# A helical minibinder against bacterial prephenate dehydrogenase

This site on bacterial prephenate dehydrogenase posed a problem of mixed chemistry. Its helices placed leucine, valine and isoleucine side chains among glutamines, lysines and glutamates, so a binder had to cover nonpolar surface while leaving polar groups access to water or a partner.

Target sequence: MDTLLQQLDENLKELYRKALDADAILEQLQQQGQAKYQAVFAKDAGFKVESNRFMPYLAETAEQIAAMRHSQQFNTATLQRVVQQLQLLHKTLAELRIAVKA

Starting minibinder, 81 residues: SGGLVLLLNLVMIFLKVIAEANPKKGKKIKKLIDKYKDRVKNFAETVEKADDEDVDEQREIVKEYEEIRDSIFGEFNAITA

A model of the two together, with the target as the first chain:
Amino acid sequence: MDTLLQQLDENLKELYRKALDADAILEQLQQQGQAKYQAVFAKDAGFKVESNRFMPYLAETAEQIAAMRHSQQFNTATLQRVVQQLQLLHKTLAELRIAVKA
Amino acid sequence: SGGLVLLLNLVMIFLKVIAEANPKKGKKIKKLIDKYKDRVKNFAETVEKADDEDVDEQREIVKEYEEIRDSIFGEFNAITA
Repeated sequence: MDTLLQQLDENLKELYRKALDADAILEQLQQQGQAKYQAVFAKDAGFKVESNRFMPYLAETAEQIAAMRHSQQFNTATLQRVVQQLQLLHKTLAELRIAVKA
Repeated sequence: SGGLVLLLNLVMIFLKVIAEANPKKGKKIKKLIDKYKDRVKNFAETVEKADDEDVDEQREIVKEYEEIRDSIFGEFNAITA
């Protein structure tokens, strides 16, 4: 349990840094007219929020982790959903970084 | 790309937690963990050695991550279906 919570925290910390950088890039692109105002993830991606920035999605995932930590109750379905959300965040942030550098 | 290593490490811990929570399928999930632990370790070494500014290397890293992810979750879903 402590190892799981530690690994979740390490993932959130890394995602926070990357999401801040990514959101700054998205803001700049929209101000320059180079990107449309569109949600980062599709409605069926497994998030409740809709946003044109990463940070609201990360906040949703972080709130689920905080609730699990506070209750100290992890069920399989909730944990799998959190892992899937983290996968989407990590992959999409990596793809954006590659696209910006290309 | 270092974030993808953190993610695969989390996936491996997730599998361990699920294996302990599921007596009926836990042995199969532990075998899945053992099957992929070297590949995840090798991926982490590849990411560590890669140049963050080399776009082609970073594309290959994302591709390798996707292959590992699809293999692990494909087998996990088959075990837990």

All structures and binding outcomes here were computed predictions, and none was measured in an assay. Each round made edits to the best binder so far, called the template.

## Helix 1, helix 3 and the acidic loop

Round 1 changed L to P at position 6 and R to A at position 59, and predicted affinity fell steeply. In helix 1, L6 had rested against target E10 and E14, with a backbone hydrogen bond to target N11. In helix 3, R59 had covered target I98. The variant could not be placed reliably. Proline may have distorted the helix, though alanine also offered less packing surface.

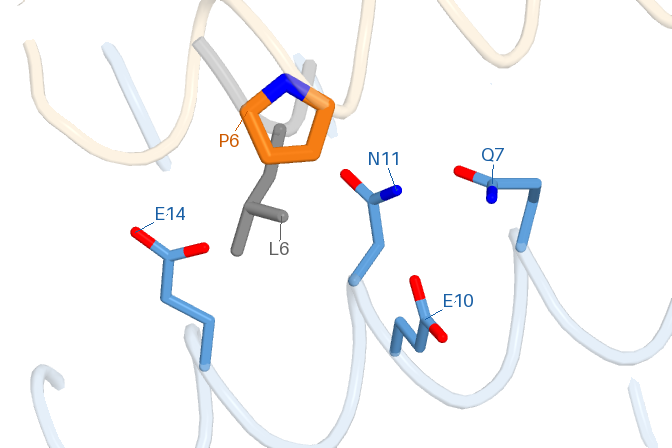
L to P at position 6, with the old side chain gray, the new one orange, and target Q7, E10, N11 and E14 blue. The close-ups each come from a single predicted structure, whose polar contacts are dashed; the text counts only contacts that most of the models share.

Round 2, E to D at position 53 and E to T at position 66, was predicted to boost binding greatly and became the template. In the loop, D53 kept the salt bridge to target K101 and added one to target R97. In helix 3, E66 had paired with target K91 but lay near target E95, whereas T66 touched the lysine without that like-charge encounter. Either edit could have improved the charge match.

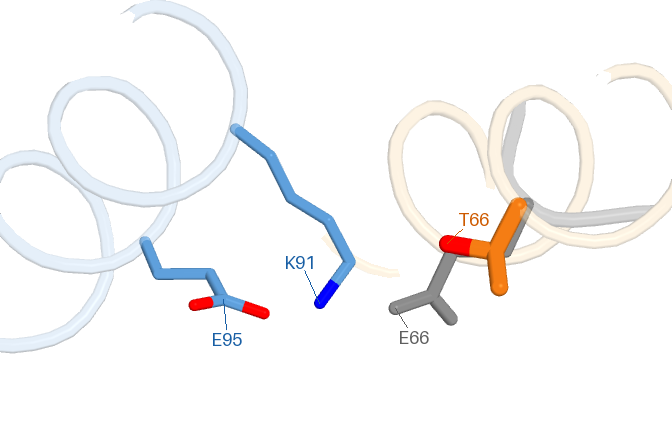
E to T at position 66, beside target K91 and E95.

Round 3 combined G to L at position 3, Q to M at position 58 and F to M at position 73. It scored far below the template. G3 had made a backbone hydrogen bond to target H90, Q58 had lain against target I98, and F73 had only grazed target V83 and Q84. No dependable complex emerged to show which edit was responsible.

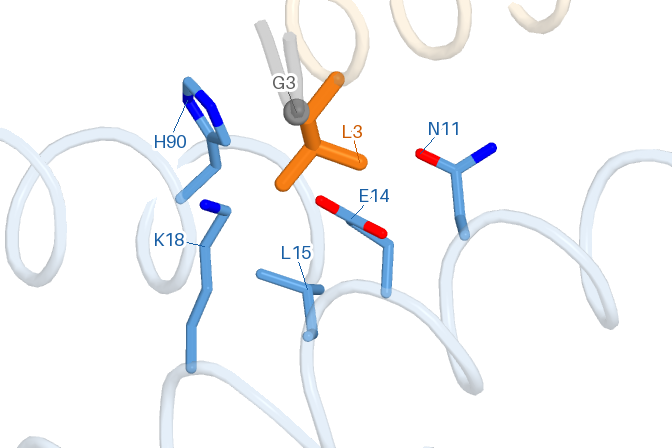
G to L at position 3, near target E14, K18 and H90.

In round 4, G to Y at position 3, V to I at position 55 and F to L at position 73 were predicted to impair binding severely. V55, early in helix 3, had nestled against target K101 and A102. The variant's placement was uncertain, so crowding there, or beside target H90 where glycine had sat, was only a possible explanation.

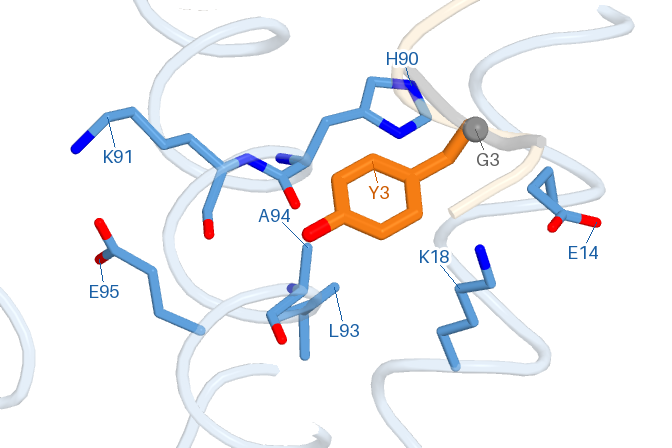
G to Y at position 3, laid onto the template's pose near target E14, K18, H90 and A94.

## The central nonpolar patch and target Q87

Round 5 changed F to Y at position 14 and R to S at position 69. Predicted affinity held about level, and the template stayed. Y14 kept the ring's contacts with target L79, Q80 and V83, suggesting room for a hydroxyl. S69 gave up arginine's packing against target Q87 but still hydrogen-bonded to it.

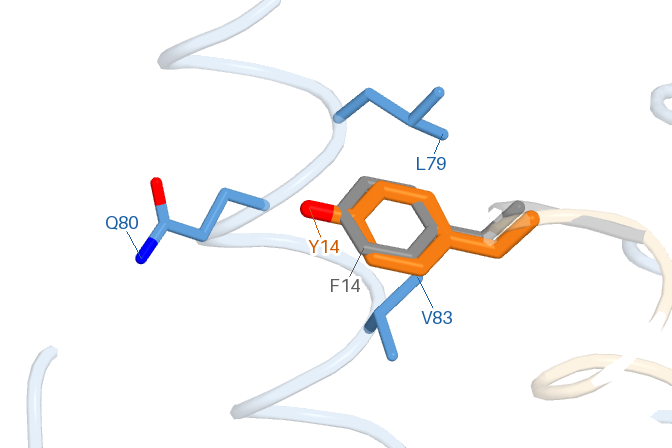
F to Y at position 14, with target L79, Q80 and V83.

With L to E at position 10 and V to N at position 55, round 6 scored far below the template. L10 had sat among target Q7, L8, N11 and V83, and V55 against target K101 and A102. No convincing arrangement was found for the variant. Burying a carboxylate among nonpolar groups was probably costly, although asparagine may have contributed.

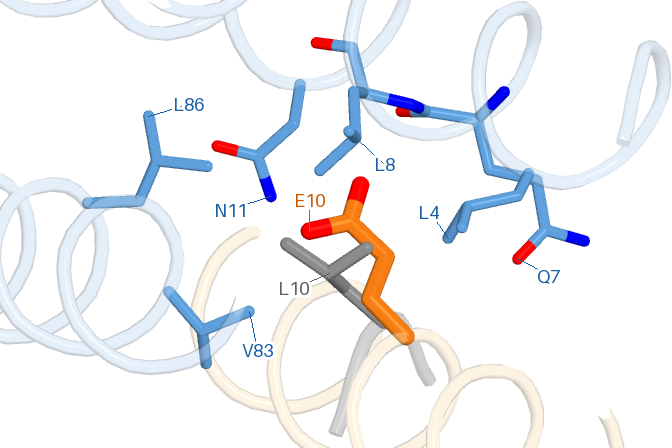
L to E at position 10, among target Q7, L8, N11 and V83.

Round 7 introduced L to H at position 7 and I to F at position 13, and predicted affinity fell sharply. Like leucine, H7 contacted target L86, Q87 and H90, and it added hydrogen bonds to the backbone of target V83 and Q87. F13 retained target T3 and L4 and reached target Q7. However, binder Y65 and R69 lost their hydrogen bonds to target Q87, suggesting that one or both rings disturbed the surrounding fit.

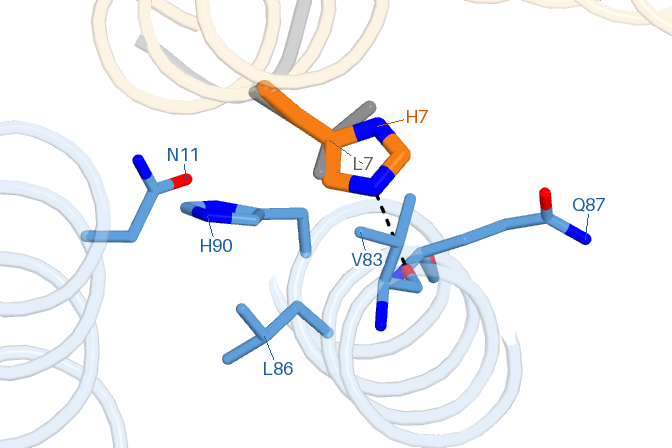
L to H at position 7, with target V83, L86, Q87 and H90.

Round 8, R to K at position 69 and F to W at position 76, scored alongside the template and was not kept. K69 still touched target Q87 but lacked arginine's hydrogen bond. Where F76 had skimmed target Q80, W76 hydrogen-bonded to it and covered both it and target T76. Gains and losses along helix 3 may have cancelled.

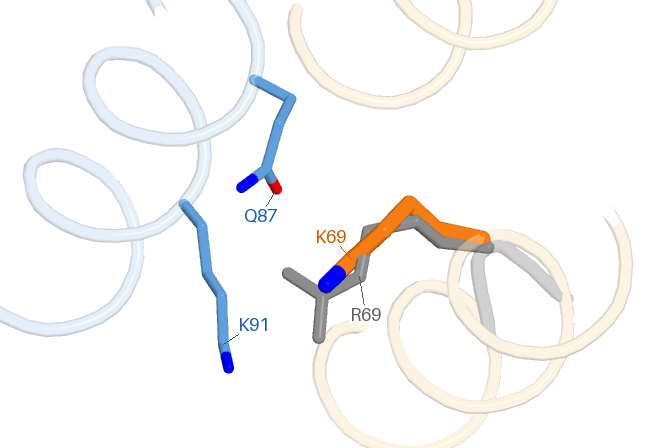
R to K at position 69, beside target Q87 and K91.

## The flanks of the nonpolar patch

Round 9 changed V to Y at position 17 and T to W at position 66, a pair predicted to diminish binding greatly. V17 had met target L4, and T66 had met target K91. Large aromatic groups may not have fitted where these compact side chains sat, but the complex was too uncertain to confirm a clash.

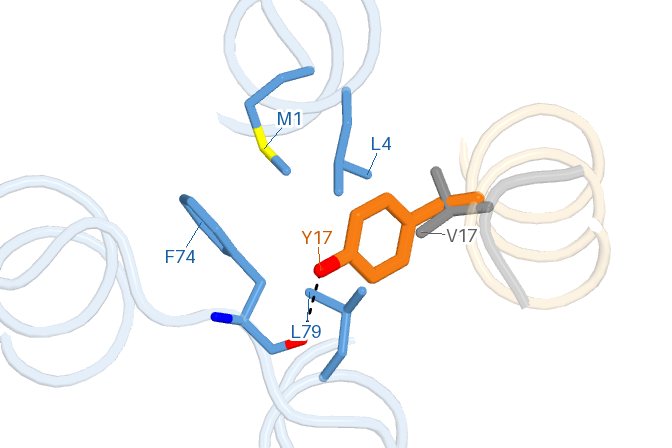
V to Y at position 17, near target M1, L4, F74 and L79.

Round 10 brought together G to L at position 3, L to V at position 10 and R to L at position 69. It scored below the template. L3 kept the backbone bond to target H90 and reached target E14 and K18, so leucine could be accommodated there. The shorter V10 lost target L8 and N11, and L69 lost the hydrogen bond to target Q87. Binder L6 and L7 also lost their backbone bonds to target N11, suggesting that helix 1 sat less snugly.

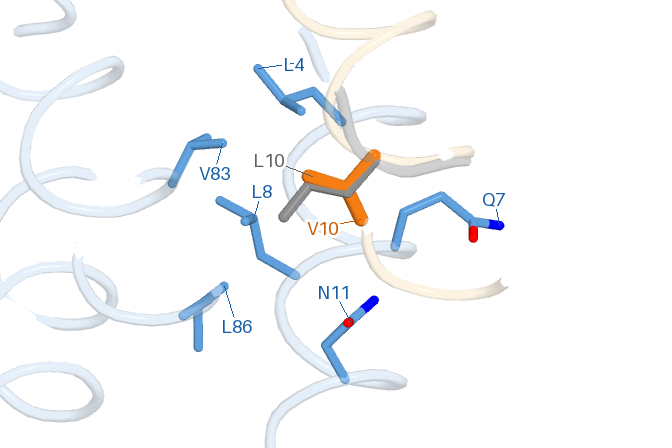
L to V at position 10, with target Q7, L8, N11 and V83.

In round 11, V to E at position 55 and F to M at position 73 were predicted to impair binding heavily. The variant had no trustworthy placement. Glutamate might have paired with target K101, but valine's nonpolar contact with that lysine and target A102 may have mattered more. The loss of the binder's F73 ring was another possible cause.

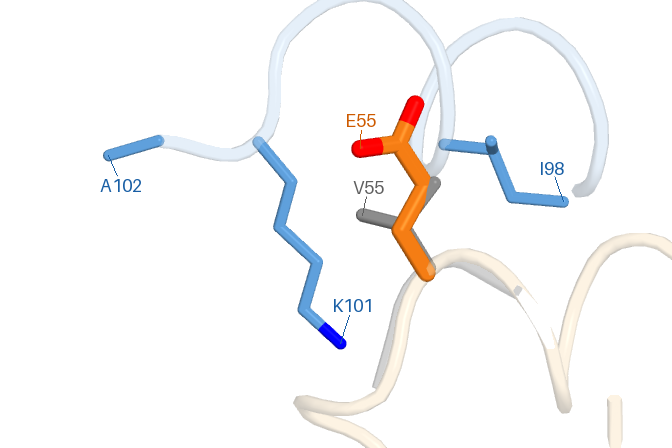
V to E at position 55, near target I98, K101 and A102.

Round 12 changed L to G at position 7, I to E at position 13 and A to Q at position 21. Predicted affinity rose, and all three edits entered the template. G7 gave up leucine's packing and its backbone bond to target N11, forming one to target Q87. E13 kept target T3 and L4 and added target Q7. Q21 brushed target M1, F74 and T76, where alanine had made no lasting contact.

Binder L10 also gained contact with target L86 and a backbone bond to target Q7, while binder L4 reached target A94. Removing bulk at position 7 may have let helix 1 settle closer, though no variant isolated that edit.

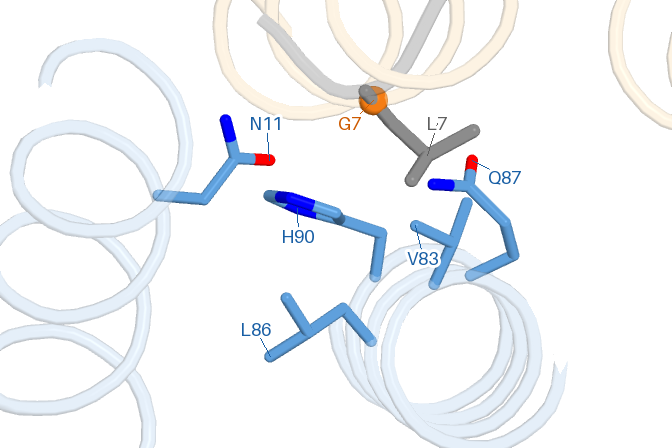
L to G at position 7, with target N11, L86, Q87 and H90.

## The polar rim and the helix 3 face

Round 13, L to E at position 4 and D to N at position 52, left predicted affinity about the same, and the template stood. Binder L4 had leaned on target H90 and A94, which E4 scarcely reached. N52 lost the salt bridges to target R97 and K101 but kept the backbone bond to the latter. Neither lost interaction appeared essential.

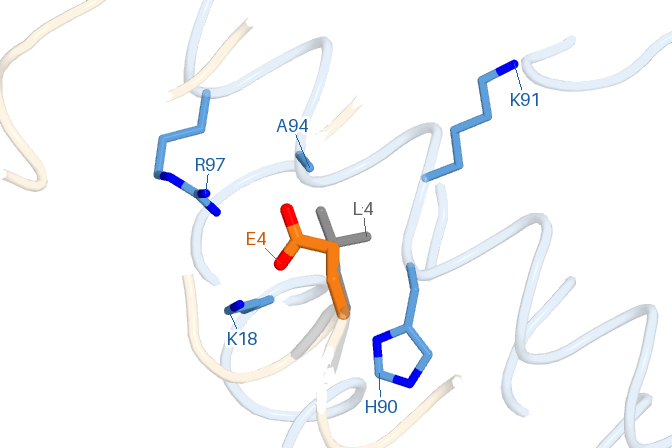
L to E at position 4, near target K18, H90 and A94.

Round 14 combined E to H at position 13, V to K at position 62 and F to D at position 73, and scored far below the template. E13 had lain along target T3, L4 and Q7, V62 against target K91, and F73, in this template, against target Q80 and Q84. The new contacts could not be established. Repulsion between K62 and target K91 was plausible, as was a penalty for replacing a ring with a charge.

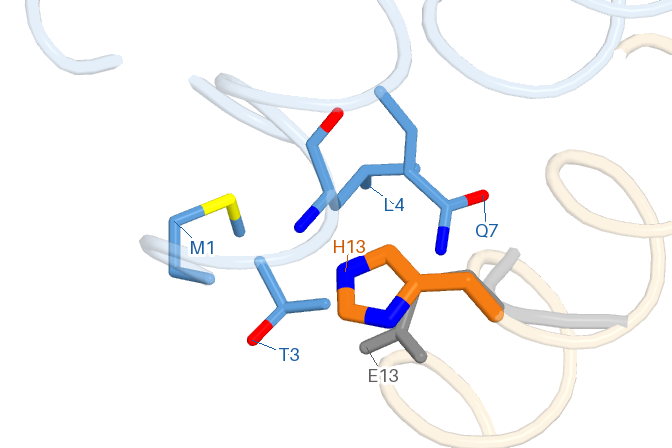
E to H at position 13, laid onto the template's pose beside target M1, T3, L4 and Q7.

After R to D at position 69 and F to N at position 76 in round 15, predicted affinity was essentially unchanged, and neither edit was kept. D69 still contacted target Q87 and removed a positive charge near target K91. N76 lost most of the ring's contact with target T76 and Q80. Charge relief may have offset the reduced packing.

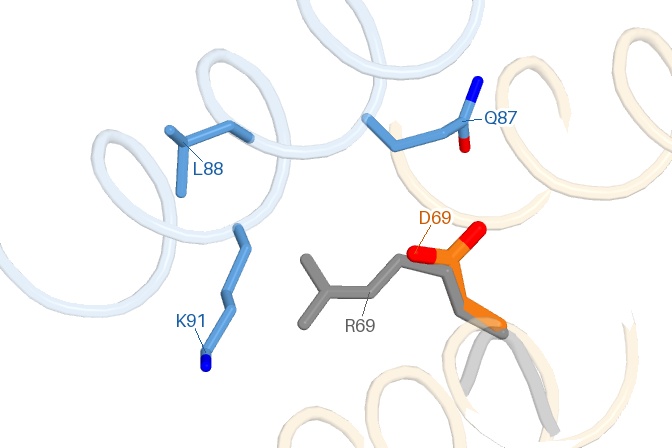
R to D at position 69, with target Q87, L88 and K91.

Round 16 changed L to K at position 6, E to K at position 13 and F to Y at position 76. It scored about level with the template and did not replace it. K6 gained a salt bridge to target E14 but lost the backbone bond to target N11. Y76 retained target Q80 but not target T76. K13 preserved glutamate's packing and hydrogen-bonded to target T3, suggesting that its carbon chain mattered more than the sign of its charge.

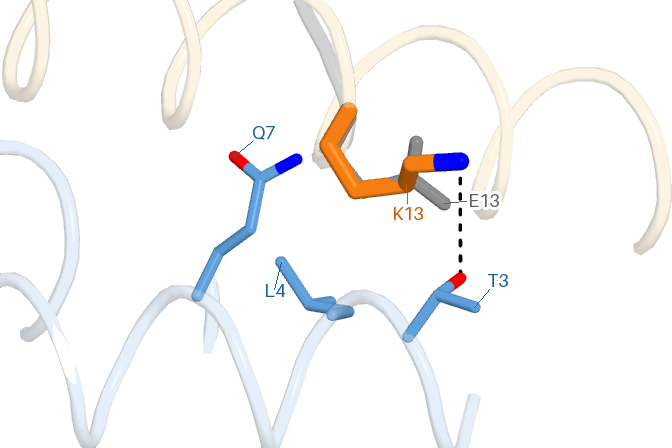
E to K at position 13, beside target T3, L4 and Q7.

## The whole interface

The best design was the template from round 12, which scored far above the start and carried G7, E13, Q21, D53 and T66.

Final sequence: SGGLVLGLNLVMEFLKVIAEQNPKKGKKIKKLIDKYKDRVKNFAETVEKADDDDVDEQREIVKEYTEIRDSIFGEFNAITA

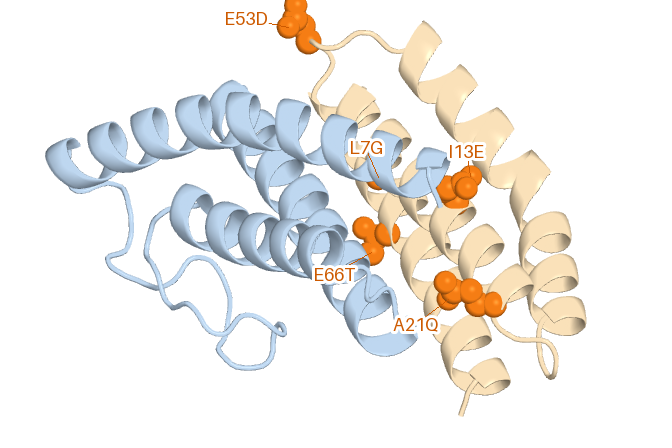
The final complex, with the target pale blue, the binder pale orange and side chains differing from the start as orange spheres.

Because edits always came in groups, preferences at single positions remained inferences. On helix 1, the predictions favored leucine at position 10, an aromatic ring at 14 and a compact valine at 17, covering target L4, L8, L79, V83 and L86. They also favored glycine at binder positions 3 and 7, where the backbone met target H90 and Q87.

Elsewhere, they favored D53 near target K101, valines at 55 and 62, and a small neutral residue at 66. Binder Y65, never edited, hydrogen-bonded to target Q87, and every variant lacking F73 fared badly. Binder positions 4, 52, 69 and 76 were more forgiving, and 13 accepted either charge.

The predictions argued against proline at position 6, rings at 7 or 13, a shorter or charged residue at 10, bulk at 3, 17 or 66, and like charges at 62 and 66 facing target K91 and E95, respectively.